# Designing a minibinder against tyrosine-protein kinase YveL

The target is tyrosine-protein kinase YveL from Chloroflexota, or possibly one domain of it.

Target sequence: MISEACRILRANLEALRLEHPLQVLLLTPASPGETAAEVARDLGIAFAEAGRQTMLVDADLERPRLHEGLGVPPSPGLYALLTGAGGPIDAVLVETGIPGLMLLPAGTPGPDRWPTGPRKVGELLQALRRRAERILIYAPPAQTVSWTLALAEHSDGTVLIARVRRTHRAHLLQAREALERVHATVLGVILWHG

Starting binder: MIQFIEDDGEPVVIFGMTKDAAKKTRKFLDEMGKSDGSISDDDLKKIAKFFAELYGLDDELEEKLFKYLVNSPDFMFFFPFSR

This is the structural model for those sequences.
């Protein structure tokens, strides 16, 4: 079961009054070398509990963890979707066993690299938007992974995740600045204890 | 708007944001980011004071917010300015 704090965080995000709908939310750690997939997992569960058809997307291609936290397979997932090897989008999604919550895991890359150009990200997110009311993308820190910046540019909002007693204050500023340079909407910061 | 939801074991904080509050919050976070070091309990005290001033919390609520930030919050939400 997720915490009451997580349910209230979901409610706060839904209460935001933006100039556009918040369908695609990007979640990313503020510091290089940090991970916070647990935050994305729990928030995805909270949206599904609230009755939203919710898709979690594991965009941490180097160290995918969302599938482990949900106890489900790591593939076919995002790699298969981006390469076309997986067929239609329904065939690459993974059931989580939680009503209203689907996972698009990272997948298992072959020897070829990810097709991560800006045109591919836009097409990817357009396809995902047709399949769920809420899409939560967990991506590695924007300072070290350009893929995160491309995702943020096409997302409706981005939230930074900072760990108390661990995340450096300057990294938080650097992450926000990097995201704003690509015109991403940074909604705020989630503090957590790990 | 800010809400404390308190039961005996789990005080929880909800923040509502206006454009003005979001601008002030972004500026506060930027000033914190100009110094070295990891986010400390002293920073959490500054955060609690900032939000207490922003939302007009009295000393008792400011202290509750600080203890929430230090002891066991799973999540805390800040609004940066989107303009």
């Amino acid at each position: 079961m997720i915490s009451e704090a997580c349910r209230i965080l979901r409610a706060n995000l839904e209460a935001l009054r933006l100039e556009h709908p918040l369908q695609v939310l990007l979640l990313t750690p503020a510091s290089p070398g940090e991970t916070a997939a647990e935050v994305a997992r729990d928030l995805g569960i909270a949206f599904a509990e609230a009755g939203r058809q919710t898709m979690l997307v594991d965009a941490d291609l180097e160290r995918p963890r969302l599938h482990e936290g949900l106890g489900v397979p790591p593939s076919p997932g995002l790699y298969a979707l981006l390469t076309g090897a997986g067929g239609p989008i329904d065939a690459v999604l993974v059931e989580t066993g939680i009503p209203g919550l689907m996972l698009l895991p990272a997948g298992t890359p072959g020897p070829d690299r990810w097709p991560t150009g800006p045109r591919k990200v836009g097409e990817l997110l357009q396809a995902l938007r047709r399949r769920a009311e809420r899409i939560l993308i967990y991506a590695p820190p924007a300072q070290t992974v350009s893929w995160t910046l491309a995702l943020a540019e096409h997302s409706d909002g981005t939230v930074l995740i900072a760990r108390v007693r661990r995340t450096h204050r300057a990294h938080l500023l650097q992450a926000r600045e990097a995201l704003e340079r690509v015109h991403a909407t940074v909604l705020g910061v989630i503090l957590w204890h790990g | 708007m800010i809400q404390f939801i308190e039961d005996d074991g789990e005080p929880v904080v909800i923040f509502g944001m206006t454009k003005d509050a979001a601008k002030k919050t972004r500026k506060f976070l930027d000033e914190m980011g100009k110094s070295d070091g990891s986010i400390s309990d002293d920073d959490l005290k500054k955060i609690a004071k900032f939000f207490a001033e922003l939302y007009g919390l009295d000393d008792e609520l400011e202290e509750k917010l600080f203890k929430y930030l230090v002891n066991s919050p799973d999540f805390m939400f800040f609004f940066p300015f989107s303009r």

Every structure and outcome here is computed, and nothing said about binding comes from an experiment.

## 1. Positions 41 and 43

Q: With the starting binder as the baseline, what do D41->Q and D43->E do in its second helix?

A: The variant comes out far behind in the prediction. E43 keeps the salt bridge to target R169, but neutral Q41 gives up the one to target R165. Binder S38 and I39 also lose their packing against target R166 and T167. The missing charge is a likely cause, though the changes are not tested separately.

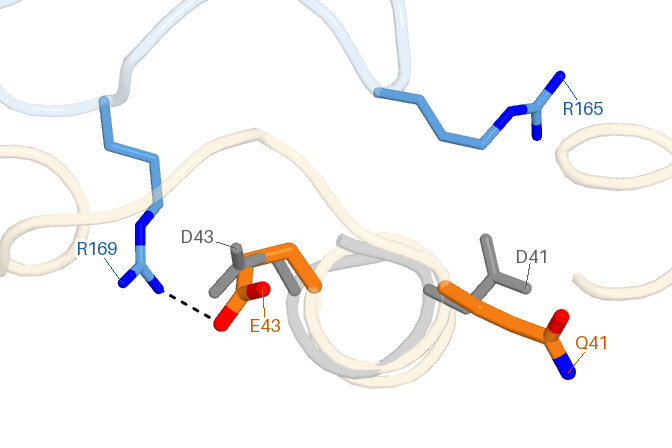
D43->E and D41->Q beside target R165 and R169, with old side chains gray, new ones orange and target residues blue. Dashes in these pictures mark polar contacts in a single prediction; the text follows the consensus of the predictions, so the two can differ.

## 2. Positions 35 and 82

Q: What about the loop changes S35->A and S82->T?

A: This pair falls behind in the prediction. Alanine lacks the hydroxyl that lets S35 hydrogen-bond to target R169. Binder M32 also loses its backbone bond to that arginine, although G37 gains one. T82 gives up the serine's faint contact with target T185 and finds no lasting replacement.

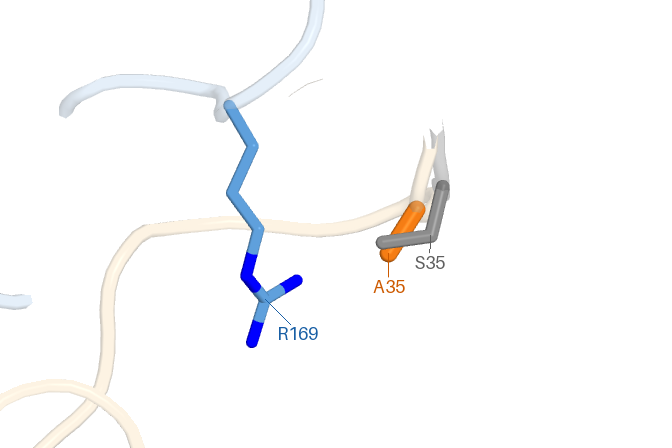
S35->A beside target R169.

## 3. Positions 13 and 44

Q: How does the binder fare with V13->I in its second strand and L44->E in its second helix?

A: The prediction puts it far behind, and cannot place it reliably on the target. In the baseline, V13 only grazes target I8 and N12, while L44 rests against target V164. A charge in that hydrophobic contact is plausibly costly, but there is no dependable structure to confirm it.

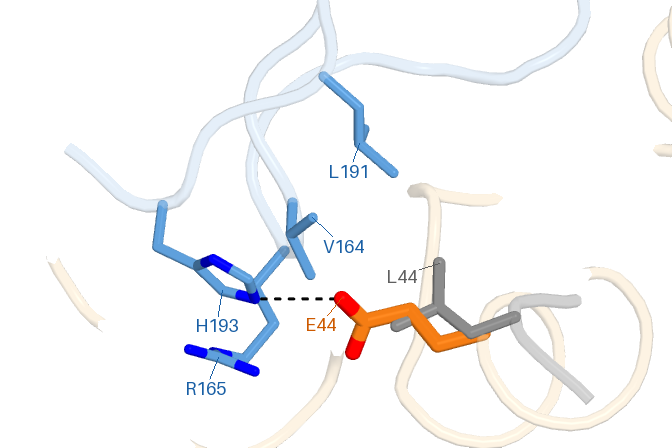
L44->E with target V164, R165, L191 and H193.

## 4. Positions 37 and 41

Q: Suppose the binder takes G37->P in a loop and D41->F in its second helix?

A: It lands far behind, with no trustworthy predicted arrangement. The baseline's G37 forms a main-chain hydrogen bond with target R169; proline has no amide hydrogen and restricts how a loop bends. Phenylalanine, meanwhile, cannot replace the salt bridge to target R165. Either could account for the loss.

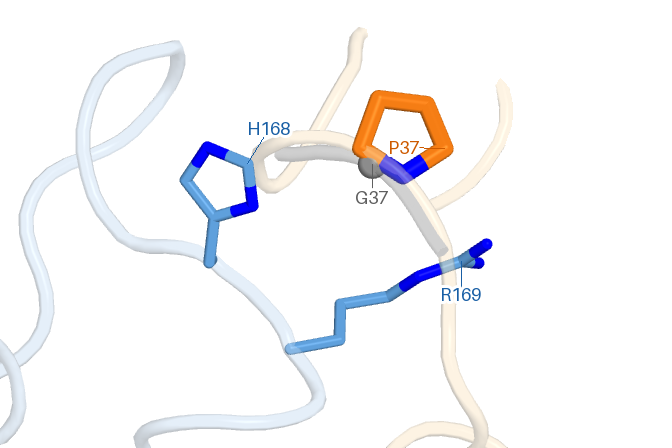
G37->P beside target H168 and R169.

## 5. Positions 72 and 82

Q: What happens when two loop serines change, S72->G and S82->V?

A: The variant comes out ahead in the prediction and becomes the baseline, carrying both changes forward. Where S82 only skims target T185, V82 nestles against target L16, L18 and L187. G72 stays in light contact with target H193, which gains a hydrogen bond to the backbone of binder V70.

The valine looks like the main contributor, though it is not isolated. Threonine has a similar shape but makes no such contact in variant 2, suggesting that these leucines prefer a wholly nonpolar partner.

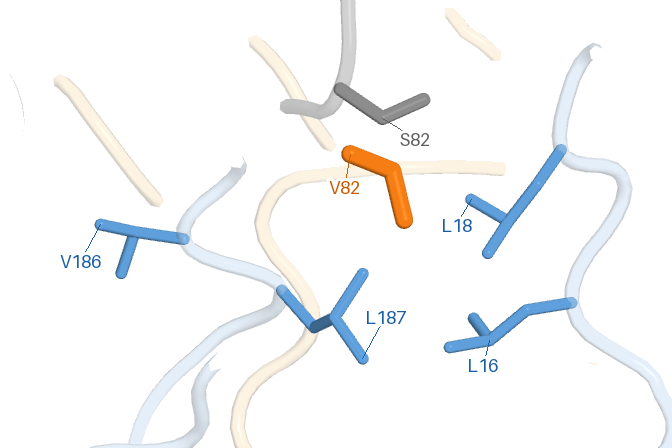
S82->V with target L16, L18, V186 and L187, the old binder overlaid on the new pose.

## 6. Positions 37 and 74

Q: Where do the loop changes G37->D and D74->N leave the design?

A: Behind the baseline in the prediction. D37 keeps the main-chain bond to target R169 and adds a salt bridge, but binder D36 and S38 lose their backbone bonds to that arginine. N74 leaves target S3 and merely brushes the target's C-terminal end. The new salt bridge may come at the expense of the loop's fit.

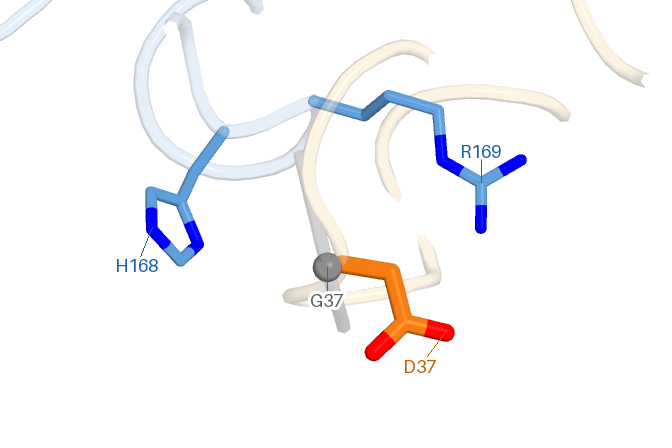
G37->D beside target H168 and R169.

## 7. Positions 75 and 79

Q: What follows from F75->L in a loop and F79->Q in the third strand?

A: In the prediction, this variant ends up behind. Binder F75 lies against target L191, W192 and H193, whereas L75 moves to target C6, L9, V39 and I190, and binder M76 loses its hold on C6 and V39. Q79 lacks both the phenylalanine's packing against target L191 and its main-chain bond to target V189. The aromatic rings may help keep this segment aligned with the target's strand.

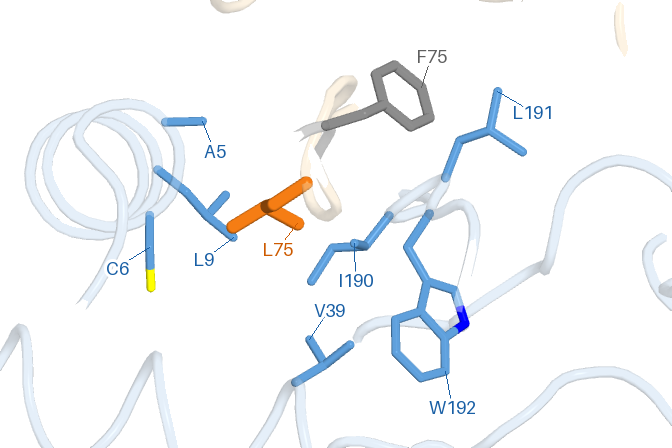
F75->L with target A5, C6, L9, V39, I190, L191 and W192.

## 8. Positions 37 and 76

Q: How does G37->A fare alongside another loop change, M76->Q?

A: Together they come out far behind in the prediction. Polar Q76 makes a main-chain bond to target L191 but abandons the methionine's hydrophobic contact with target C6 and V39. A37 keeps its bond to target R169, yet binder D36 and S38 lose theirs, as in variant 6. That repetition suggests even a small side chain at 37 disturbs the loop.

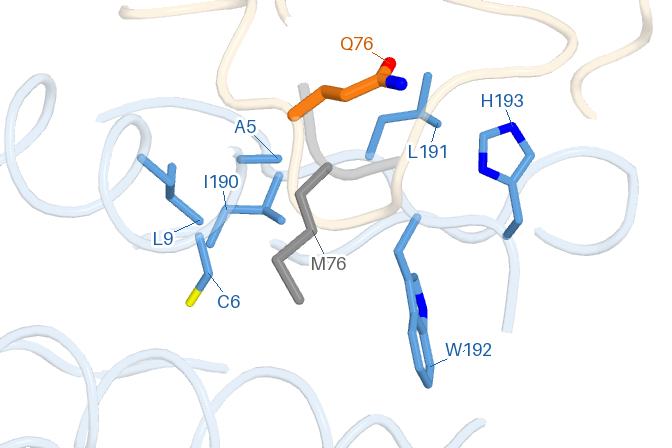
M76->Q with target A5, C6, L9, I190, L191, W192 and H193.

## 9. Positions 36 and 76

Q: And if the loop changes are D36->F and M76->A?

A: The prediction again leaves the variant far behind. F36 retains the backbone bond to target R169. A76, like Q76, bonds to the main chain of target L191 and loses target C6 and V39, while binder F75 comes away from target L191 and H193. With a polar and a short replacement both in trailing variants, position 76 seems to need nonpolar reach.

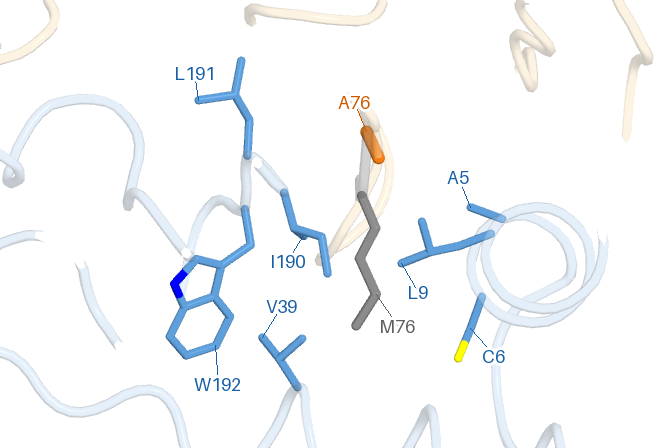
M76->A with target A5, C6, L9, V39, I190, L191 and W192.

## 10. Positions 3 and 26

Q: What is the effect of Q3->L in the first strand and R26->E in the first helix?

A: The design drops far behind in the prediction. Binder R26 pairs with target E180 while lying beside the like-charged target R176. E26 reverses this, pairing with R176 and facing E180's negative charge. Binder D30 already pairs with R176 in the starting design, so a second acid may add little. L3 loses a slight contact with target N12, and binder V82 parts from target L16.

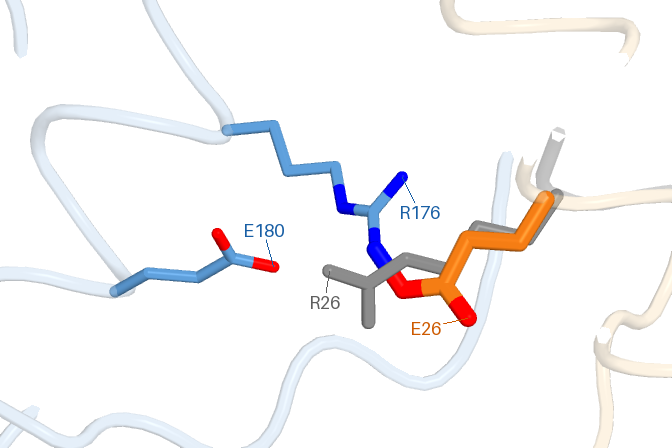
R26->E with target R176 and E180.

## 11. Positions 32 and 72

Q: What comes of adding charges through M32->K in the first helix and G72->D in a loop?

A: This variant finishes far behind in the prediction. K32 keeps the backbone bond to target R169 but loses the methionine's packing against it, and D72 grazes target H193 just as glycine does. Repulsion between lysine and arginine is possible, but these modest contact differences do not explain so large a drop.

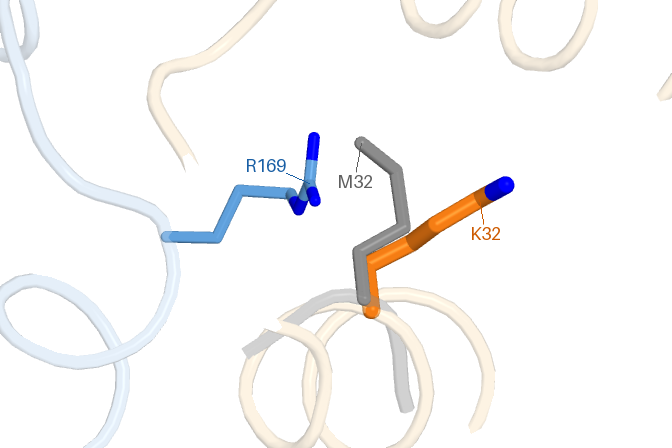
M32->K beside target R169.

## 12. Positions 37 and 38

Q: How do the adjacent loop changes G37->Q and S38->D turn out?

A: Far behind, according to the prediction. Q37 retains the main-chain bond to target R169. D38 hydrogen-bonds to target H168 but gives up the serine's contacts with target R166 and R169. Binder D36 loses its bond to R169 and binder D30 leaves target L173, both also seen with aspartate or alanine at 37, so replacing the glycine may be partly responsible.

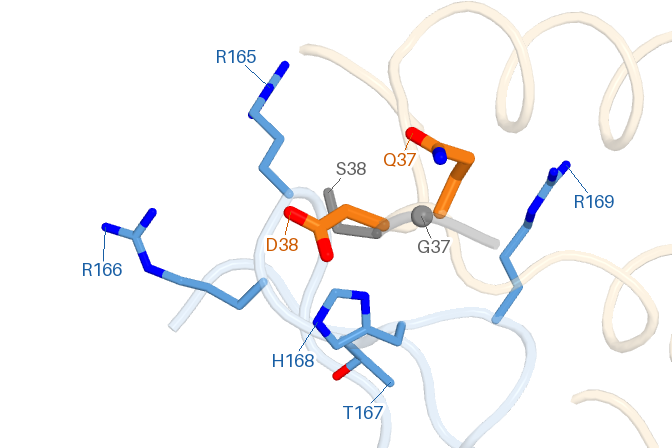
S38->D and G37->Q with target R165, R166, T167, H168 and R169.

## 13. Positions 38 and 81

Q: What if S38->D is paired with F81->P, near the binder's C-terminus?

A: The variant comes out far behind, and the prediction settles on no credible complex. In the baseline, F81 lies against target R176 and the stretch from V186 to V189, with a main-chain bond to L187. Proline removes the ring and could disrupt that bond. Since D38 also appears in trailing variant 12, the proline cannot take all the blame.

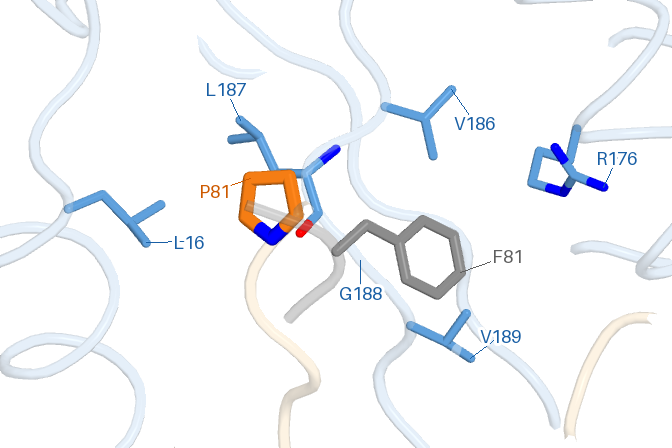
F81->P with target L16, R176, V186, L187, G188 and V189.

## 14. Positions 2 and 81

Q: What do I2->M in the first strand and F81->L in the final loop do?

A: They come out about level in the prediction, and neither is carried forward. Neither residue at position 2 holds a consistent target contact. L81 covers less surface than phenylalanine but still meets target G188 and keeps the main-chain bond to target L187, while binder F79 gains contact with target V189. The backbone pairing may matter more here than the ring.

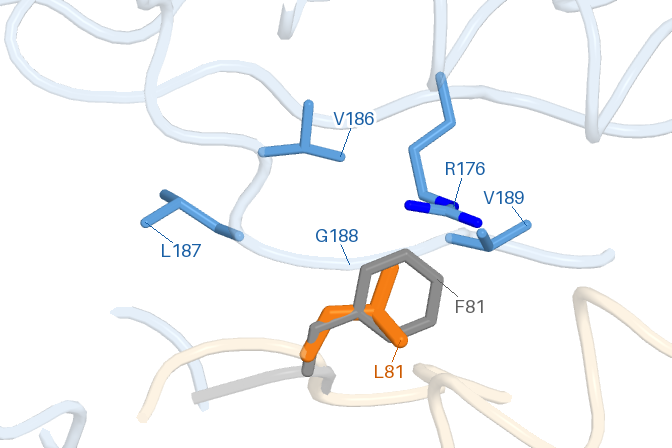
F81->L with target R176, V186, L187, G188 and V189.

## 15. Positions 38 and 80

Q: What is the result of S38->E in a loop and P80->N in the third strand?

A: The prediction puts this variant ahead, and both changes join the baseline. E38 preserves the serine's backbone bond to target R169 and its contact with target R166, and also reaches target R165 and H168. Binder D36 gains a hydrogen bond to H168. N80, like the proline, makes only glancing contact, though binder F79 gains target V189 and binder F78 loses target L187.

Glutamate plausibly suits this arginine-rich loop, and may reach further along it than aspartate. The comparison is imperfect, because the D38 variants have different partner changes, and removing P80 could itself help the strand.

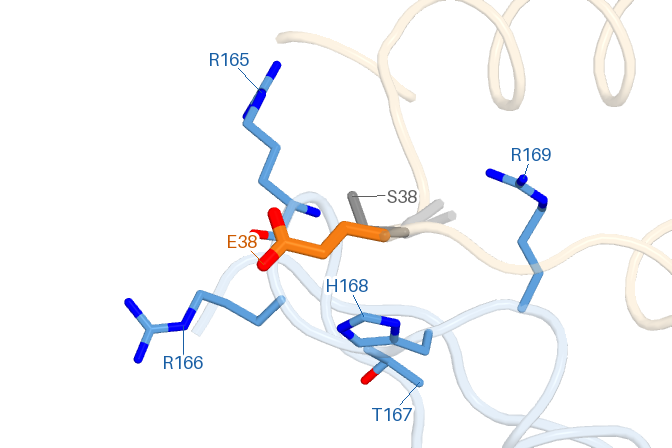
S38->E with target R165, R166, T167, H168 and R169.

## The resulting design

The best design overall is variant 15, which carries S38->E, S72->G, P80->N and S82->V. It comes out ahead of the starting binder, with a confidently predicted interface.

Final binder: MIQFIEDDGEPVVIFGMTKDAAKKTRKFLDEMGKSDGEISDDDLKKIAKFFAELYGLDDELEEKLFKYLVNGPDFMFFFNFVR

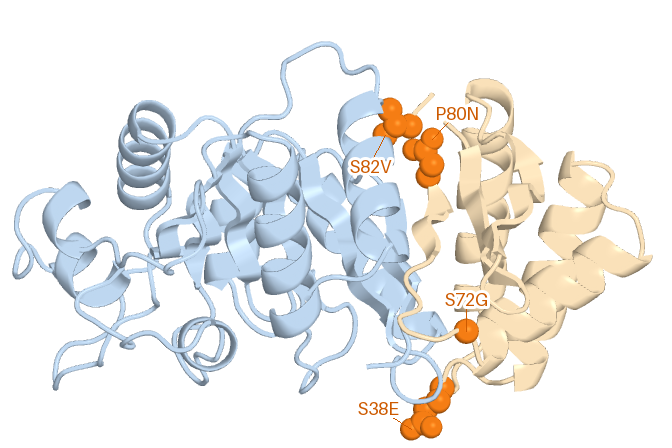
The whole final complex, with the target pale blue, the binder pale orange and side chains that differ from the start as orange spheres.

## What this target wants from a binder

Along the target's strand and nearby hydrophobic surface, the predictions favor backbone pairing supported by nonpolar side chains. Binder F77, F79 and F81 bond to the main chain of target L191, V189 and L187, while F75, M76 and F78 supply packing. Position 81 appears to accept leucine, and valine at 82 suits target L16, L18 and L187.

At target R165 to R169, they favor a close-fitting, acidic binder surface: a hydroxyl at 35, glycine at 37, glutamate at 38 and acids at 41 and 43, flanked by nonpolar M32 and L44. Binder R26 and D30 complement target E180 and R176.

Because every variant combines changes, the warnings are inferences. The predictions argue against replacing binder G37, removing the charge at 41, reversing it at 26, putting charges at 32 or 44, using aspartate at 38 or proline at 81, and making 76 short or 76 and 79 polar. An added salt bridge or hydrogen bond does not guarantee better predicted binding when established contacts are lost around it.